# Tuning a nanobody against monooxygenase YcnE

The target is the monooxygenase YcnE from an unclassified member of the Methanosarcinaceae; the chain shown may be a single domain of the protein.

Target sequence: MFIVLAQFKIKPGTKDEFIRLAGPLVMGSRAEVGCLSYELFESTERENVLIIVEKWIDRAVFENHVATAHFEIFGKTAGPLLIEERDVRMYPAYEECQ

The binder is a nanobody, numbered sequentially rather than by an antibody scheme.

Starting sequence: QVQLVESGGGLVQAGGSLRLSCAASGRNSGIKRSGWFRQAQGKEREFVATITSSGGNTYYTNSVKGRFTISRDDATNTVYLQMNSLKPEDTAIYYCAAVPFRVPGSPLSDEDMLYWGQGTQVTVSS

Predicted structure:
């Protein structure tokens, strides 16, 4: 399993627009082969901070995700709302004994 | 998919120089960070050098500081590693790696990278 945490720091007053732009990204990503989950959250303590928590079967599936139109369109359209570039952390995950 | 292709490896005498190249091709969503890793026989792959696309900031592992220089050419999507004053302990397979995101933290690990090249052998004889 391959875990991705994508954090976004957005300009004040742009949250509703950011969430609207993320809709096609979330829907498109959930439809990808090998997407196990894809969810957008907002911080209750850090104003204007959001995170997408992503679970993929493996790294190769995530590489395919990065090449999708919905990923590229979101990066292009949501980029102006960010204070800084998104922070992405990637974790190969191995399940312990089940 | 982004493809990374290394070149410039080979056999060189101690004290010599080599220049490695890493060309990026394919669907490219804007590489944000590139780097070089190396793996000596029987050892884990280790970080060597990294460069950011924004600002051209560089970072080196201690054993190569002052001898190796990482650079990039945006026009050709190519990253270079100039290796000077080579030592036998620099003998390894050198891998190019890249990621299309800002990856926080330092030092880098191979888990911070998304795309990998096939590797190029560098052999430094005494």

The site on the target comprises helical residues between Arg59 and Glu72, loop residues Glu85 and Arg86, and a strand from Asp87 to Tyr91. Every structure here, and every gain or loss in binding, is a computed estimate rather than a measurement.

Each variant is built on and compared with the incumbent, the best design so far. The first incumbent is the starting design, which cannot be placed reliably on the target.

## Tyrosine 115 to valine

The binder's Tyr115, in the CDR3 loop, has no known partner at this stage. True or false: swapping it for valine would improve predicted binding.

False, the variant is predicted to underperform. Its placement stays uncertain, so contacts cannot explain the loss.

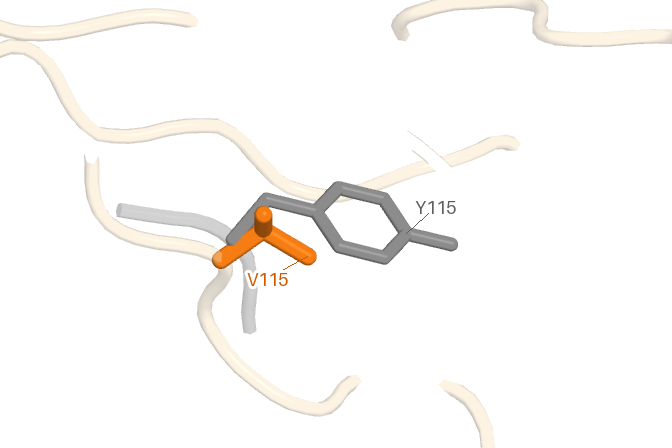
Tyrosine 115 to valine, with the old binder overlaid on the new pose and the old side chain gray, the new orange, and no target residue (blue in other close-ups) near enough to draw. Here and below, any dashes link polar atoms that lie close in one sampled model; some don't hold up in repeat predictions, and the text doesn't count them.

## Glutamate 111 to isoleucine, tyrosine 115 to serine

Neither of these CDR3 residues has dependable contacts. Do the two swaps make the nanobody a weaker binder?

Yes, weaker by prediction. No clear pose emerges, and the blame cannot be divided between them.

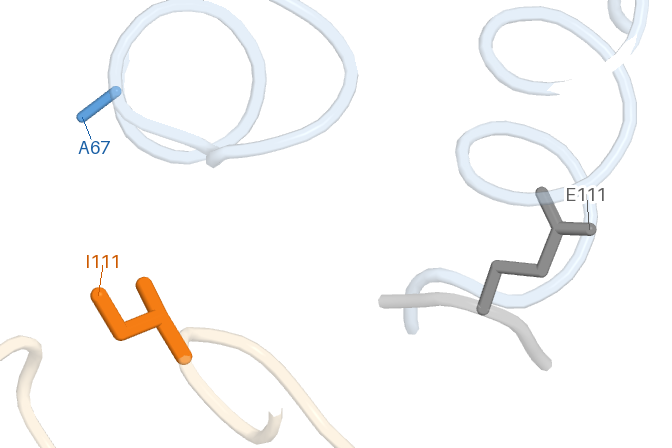
Glutamate 111 to isoleucine near target Ala67, with the old binder overlaid on the new pose.

## Tyrosine 115 to lysine

Imagine a version whose only difference is lysine in place of the still unplaced Tyr115. How would its affinity compare?

Its predicted affinity is lower. A flexible, charged chain replaces a ring, but the docking is too uncertain to say why that hurts.

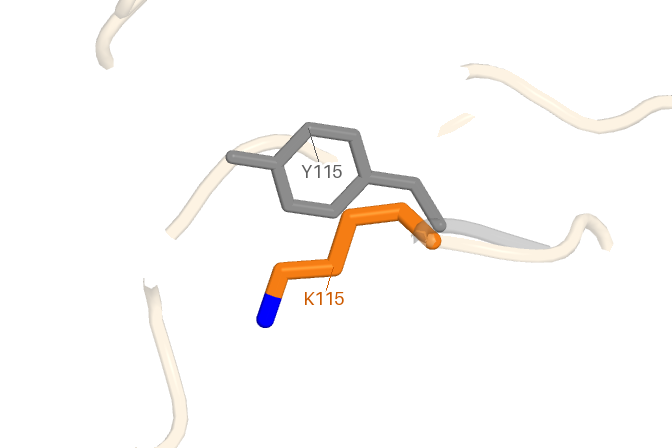
Tyrosine 115 to lysine, with the old binder overlaid on the new pose and no target residue close enough to draw.

## Proline 104 to alanine

Pro104, in CDR3, has no established target contact. In the model, does alanine here tighten or loosen the complex?

It loosens the modelled complex, and the pose remains unresolved. Proline restricts the backbone, so its removal may leave the loop floppier.

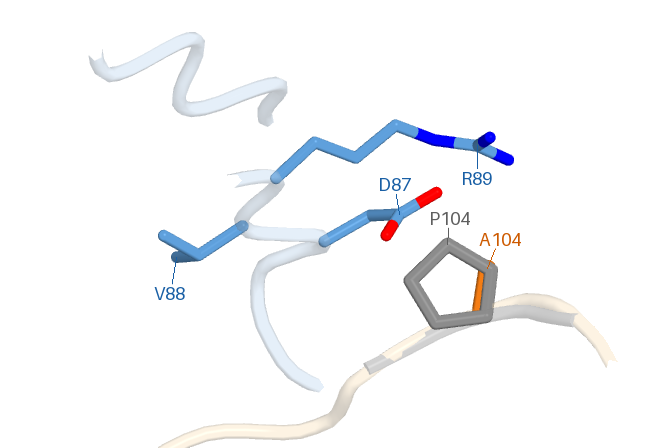
Proline 104 to alanine beside target Asp87, Val88 and Arg89.

## Valine 103 to leucine

The partners of CDR3's Val103 are likewise unknown. Where does a variant with the slightly larger leucine stand?

Behind the incumbent in predicted binding. There is no trustworthy interface from which to read a reason.

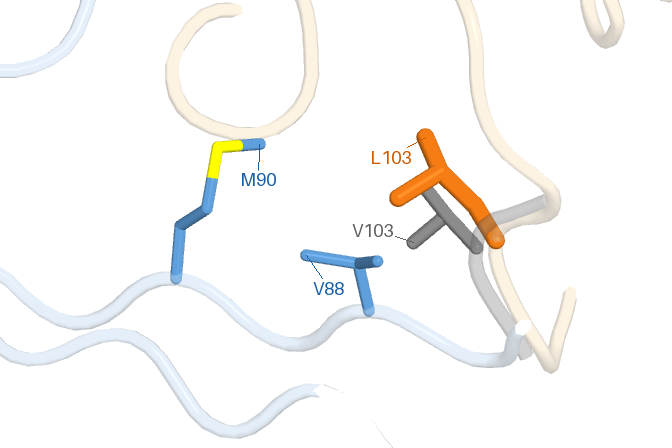
Valine 103 to leucine beside target Val88 and Met90.

## Lysine 32 to asparagine, phenylalanine 101 to valine

Lys32 lies in CDR1 and Phe101 in CDR3, neither with a defined contact. Is swapping both likely to strengthen binding?

No, the pair is predicted to weaken it. A charge and a ring disappear together, the pose stays uncertain, and either loss could be responsible.

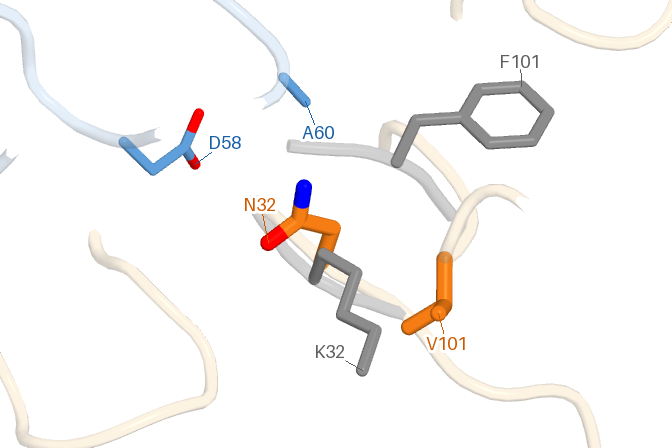
Phenylalanine 101 to valine and lysine 32 to asparagine, with the old binder overlaid on the new pose and target Asp58 and Ala60 drawn.

## Glutamate 111 to asparagine

The acidic Glu111 has no identifiable partner. True or false: asparagine here would outperform the incumbent.

True, it is predicted to bind better, and it becomes the incumbent. The nanobody now takes a definite position, with Asn111 against target Pro92, just past the strand. A shorter, neutral side chain may be easier to fit there while still offering hydrogen bonds.

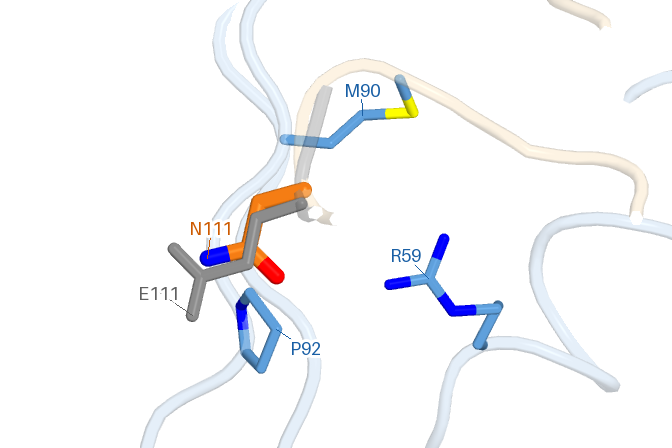
Glutamate 111 to asparagine with target Arg59, Met90 and Pro92.

## Phenylalanine 101 to tyrosine

In the new incumbent, Phe101 nestles among target Phe62, Val66, Phe71, Val88 and Met90. Does tyrosine here make a weaker binder?

Yes, far weaker in the prediction, and the defined pose is lost. Tyrosine adds only a hydroxyl, which probably finds no hydrogen-bond partner in this oily pocket between helix and strand.

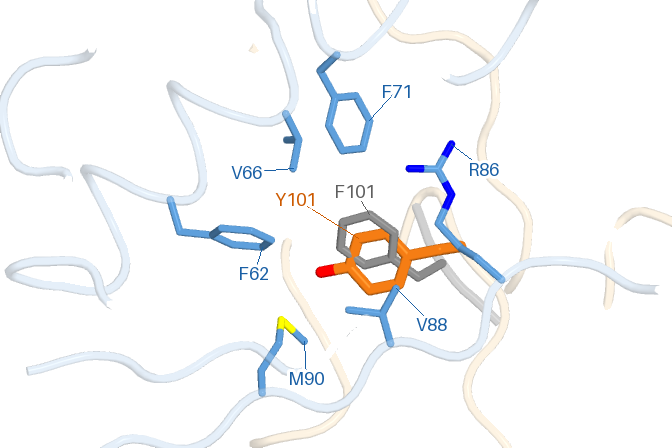
Phenylalanine 101 to tyrosine among target Phe62, Val66, Phe71, Arg86, Val88 and Met90.

## Leucine 114 to lysine

Leu114, in CDR3, rests against target Phe62, Glu63 and Met90. Imagine lysine in its place: how would affinity compare?

Predicted affinity is much lower, and the binder no longer docks reliably. Although Glu63 offers an opposite charge, burying lysine beside Phe62 and Met90 probably costs more than any pairing repays.

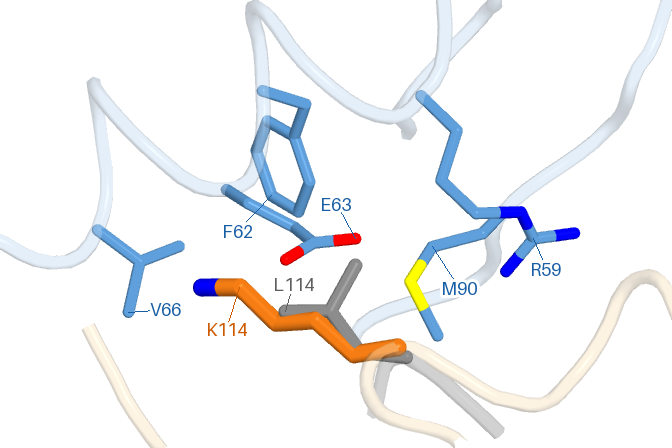
Leucine 114 to lysine, overlaid on the earlier pose, with target Arg59, Phe62, Glu63, Val66 and Met90.

## Phenylalanine 101 to alanine

Phe101 still occupies the pocket lined by target Phe62, Val66, Phe71, Val88 and Met90. Does alanine tighten or loosen the complex?

It greatly loosens the modelled complex, leaving no dependable pose. A methyl group presumably leaves most of the pocket empty, so being nonpolar is not enough.

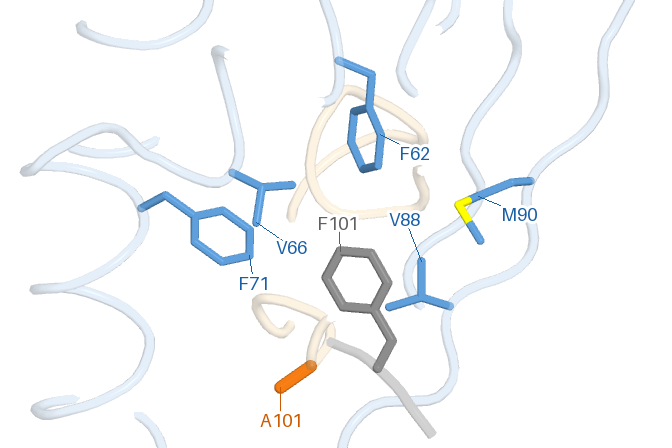
Phenylalanine 101 to alanine, overlaid on the earlier pose, with target Phe62, Val66, Phe71, Val88 and Met90.

## Tyrosine 115 to leucine

Tyr115 now lies against Glu63 on the target's helix. Where does a leucine variant stand?

Far behind the incumbent in predicted binding, with its placement in doubt. The flat ring may cover Glu63, or support the binder's own loop, in a way leucine cannot.

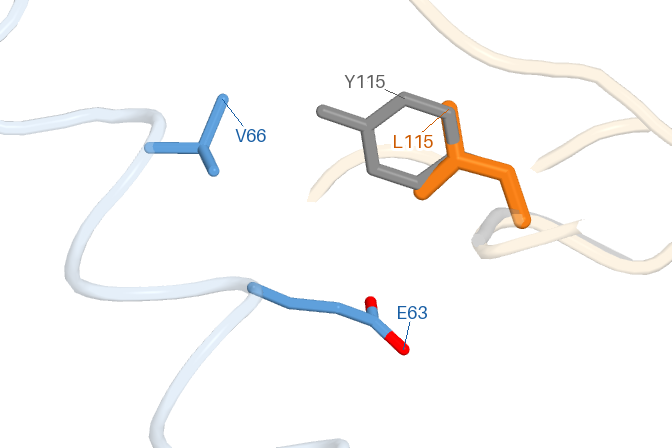
Tyrosine 115 to leucine, overlaid on the earlier pose, with target Glu63 and Val66.

## Proline 104 to tryptophan

Pro104 touches Asp87 and Arg89 on the target's strand. Is tryptophan here likely to strengthen binding?

No, it is predicted to weaken it. Trp104 keeps the Asp87 contact and trades packing against Arg89 for a backbone hydrogen bond to it. Since small alanine also falls short, proline's rigidity may matter more than size.

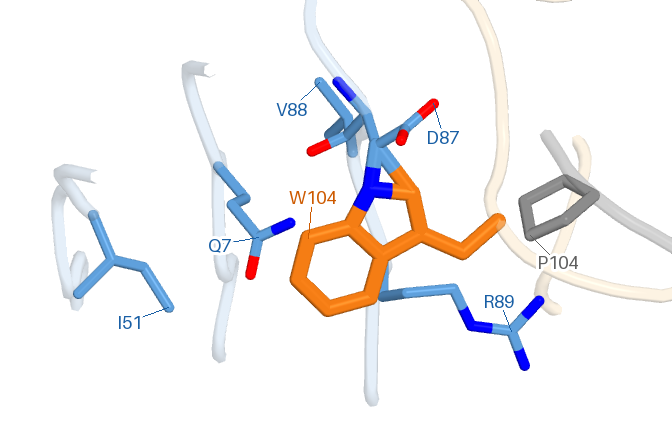
Proline 104 to tryptophan with target Gln7, Ile51, Asp87, Val88 and Arg89.

## Tyrosine 115 to lysine, with Asn111 present

Here lysine replaces a Tyr115 that leans on target Glu63. True or false: this variant would outperform the incumbent.

False, it is predicted to do far worse, and the pose becomes uncertain. An opposite charge nearby does not guarantee a useful salt bridge. Like the other swaps at 115, this suggests the ring itself matters.

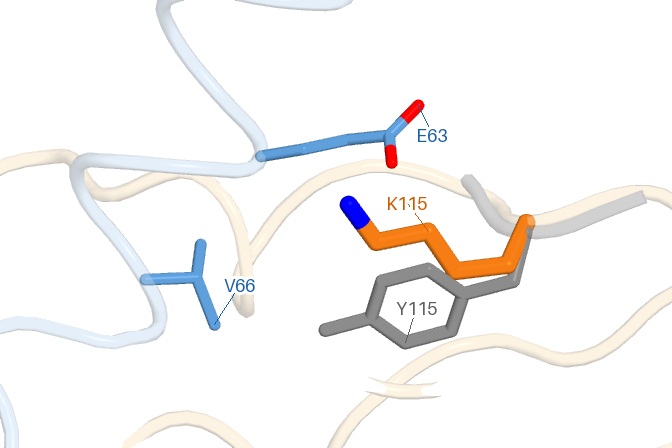
Tyrosine 115 to lysine, overlaid on the earlier pose, with target Glu63 and Val66.

## Aspartate 112 to glutamine

Asp112, in CDR3, only grazes target Met90. Does glutamine here make a weaker binder?

No, a far stronger one by prediction, and the new incumbent. Gln112 lies against target Arg89, and the pose shifts. Binder Pro100 reaches Val66, Pro104 reaches Glu85, and Arg102 takes over the salt bridge to Glu85 from Lys32. Binder Gln1 leaves Ala67, and Phe101 leaves Phe62.

The longer, neutral side chain may sit more easily along the strand, though the gain could come from the whole rearrangement.

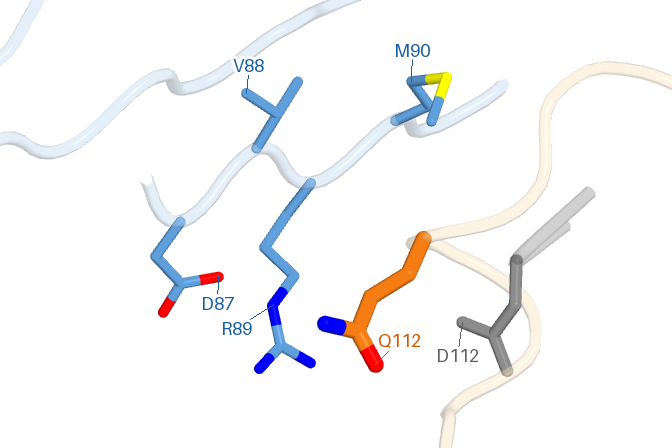
Aspartate 112 to glutamine beside target Asp87, Val88, Arg89 and Met90.

## Methionine 113 to phenylalanine

Met113, in CDR3, just brushes target Arg59 and Met90. Imagine phenylalanine instead: how would affinity compare?

Predicted affinity is much lower. Phe113 makes a backbone hydrogen bond to Arg59, but the pose shifts and undoes the recent gains of Pro100, Arg102 and Pro104. Lys32 pairs with target Glu85 again, Phe101 returns to Phe62, and Arg102 touches Glu84. The stiff ring may force a less favorable seating.

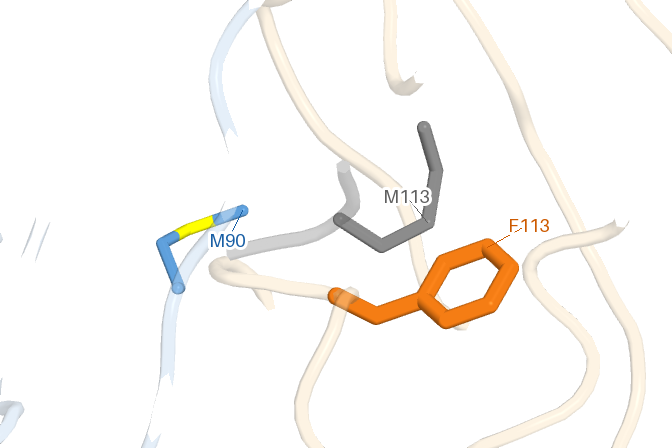
Methionine 113 to phenylalanine beside target Met90.

## Arginine 33 to histidine, phenylalanine 101 to tryptophan

Arg33, in CDR1, has no lasting target contact, while Phe101 now touches target Val66, Phe71 and Val88. Do the two swaps tighten or loosen the complex?

They tighten the modelled complex, and both are carried forward. Trp101 keeps those partners and adds Phe62, Arg86 and Met90, although binder Pro100 loses Val66. His33 makes no steady contact either.

Fuller occupation of the pocket is a plausible reason, since tryptophan adds bulk without tyrosine's hydroxyl. Neither swap is tested alone, however, so the credit stays with the pair.

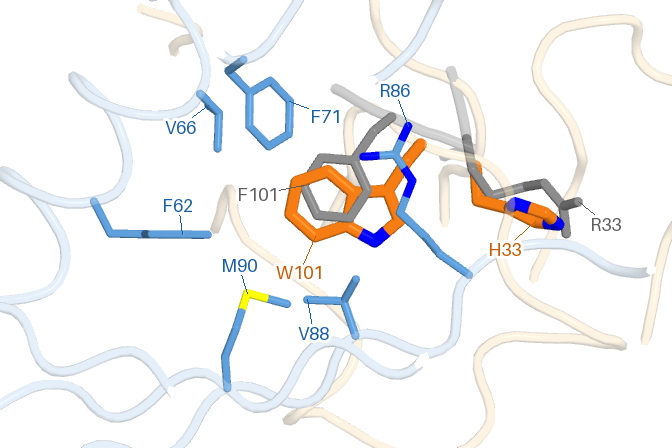
Phenylalanine 101 to tryptophan, made with arginine 33 to histidine, among target Phe62, Val66, Phe71, Arg86, Val88 and Met90.

## Proline 107 to glycine, methionine 113 to phenylalanine

CDR3's Pro107 makes no regular contact with the target, and Met113 now has a backbone hydrogen bond to target Arg59. Where does the double variant stand?

Far behind the incumbent in predicted binding. Gly107 stays unengaged, Phe113 only skims Arg59 and Met90, and the pose shifts, costing Asn111 its hydrogen bond to target Arg89. The earlier result casts suspicion on phenylalanine, but glycine may also slacken the loop.

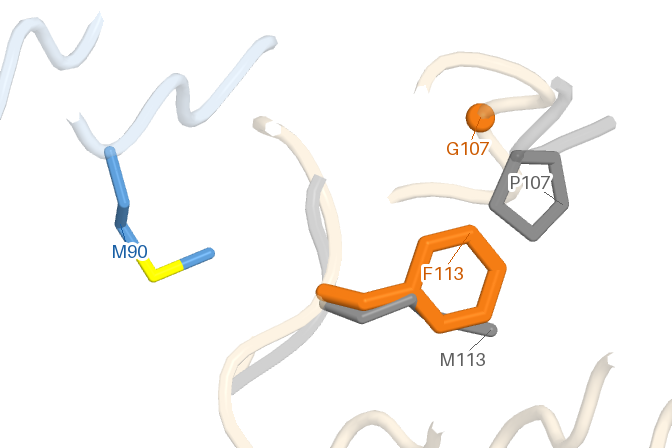
Methionine 113 to phenylalanine, made with proline 107 to glycine, beside target Met90.

## What this target wants

The best design carries His33, Trp101, Asn111 and Gln112. It is predicted to bind far better than the start, with a confidently modelled interface.

Final sequence: QVQLVESGGGLVQAGGSLRLSCAASGRNSGIKHSGWFRQAQGKEREFVATITSSGGNTYYTNSVKGRFTISRDDATNTVYLQMNSLKPEDTAIYYCAAVPWRVPGSPLSDNQMLYWGQGTQVTVSS

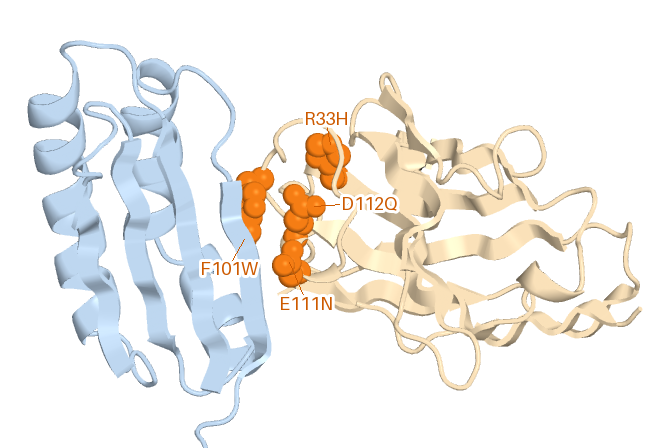
The final complex, with the target pale blue, the binder pale orange and the changed side chains as orange spheres.

The predictions favor a large aromatic residue at binder position 101, filling the pocket of target Phe62, Val66, Phe71, Val88 and Met90. Nonpolar Leu114 covers the same patch and makes a backbone hydrogen bond to Arg59, as does Met113. Tyr115 rests on Glu63.

Along the target's strand, the predictions favor neutral amides over the original acids. Asn111 hydrogen-bonds to Arg89 and Tyr91 and pairs backbone to backbone with Met90, while Gln112 lies against Arg89. Pro104 meets target residues 85 to 87, and Arg102 touches Glu85. Outside CDR3, binder Gln1 hydrogen-bonds to Asn64, and Arg27 bonds to the backbone of Ala67 and forms a salt bridge with Glu72, though neither is tested by a swap.

The predictions argue against a small side chain or a hydroxyl at 101, lysine at 114, phenylalanine at 113, and giving up Pro104 or the ring of Tyr115.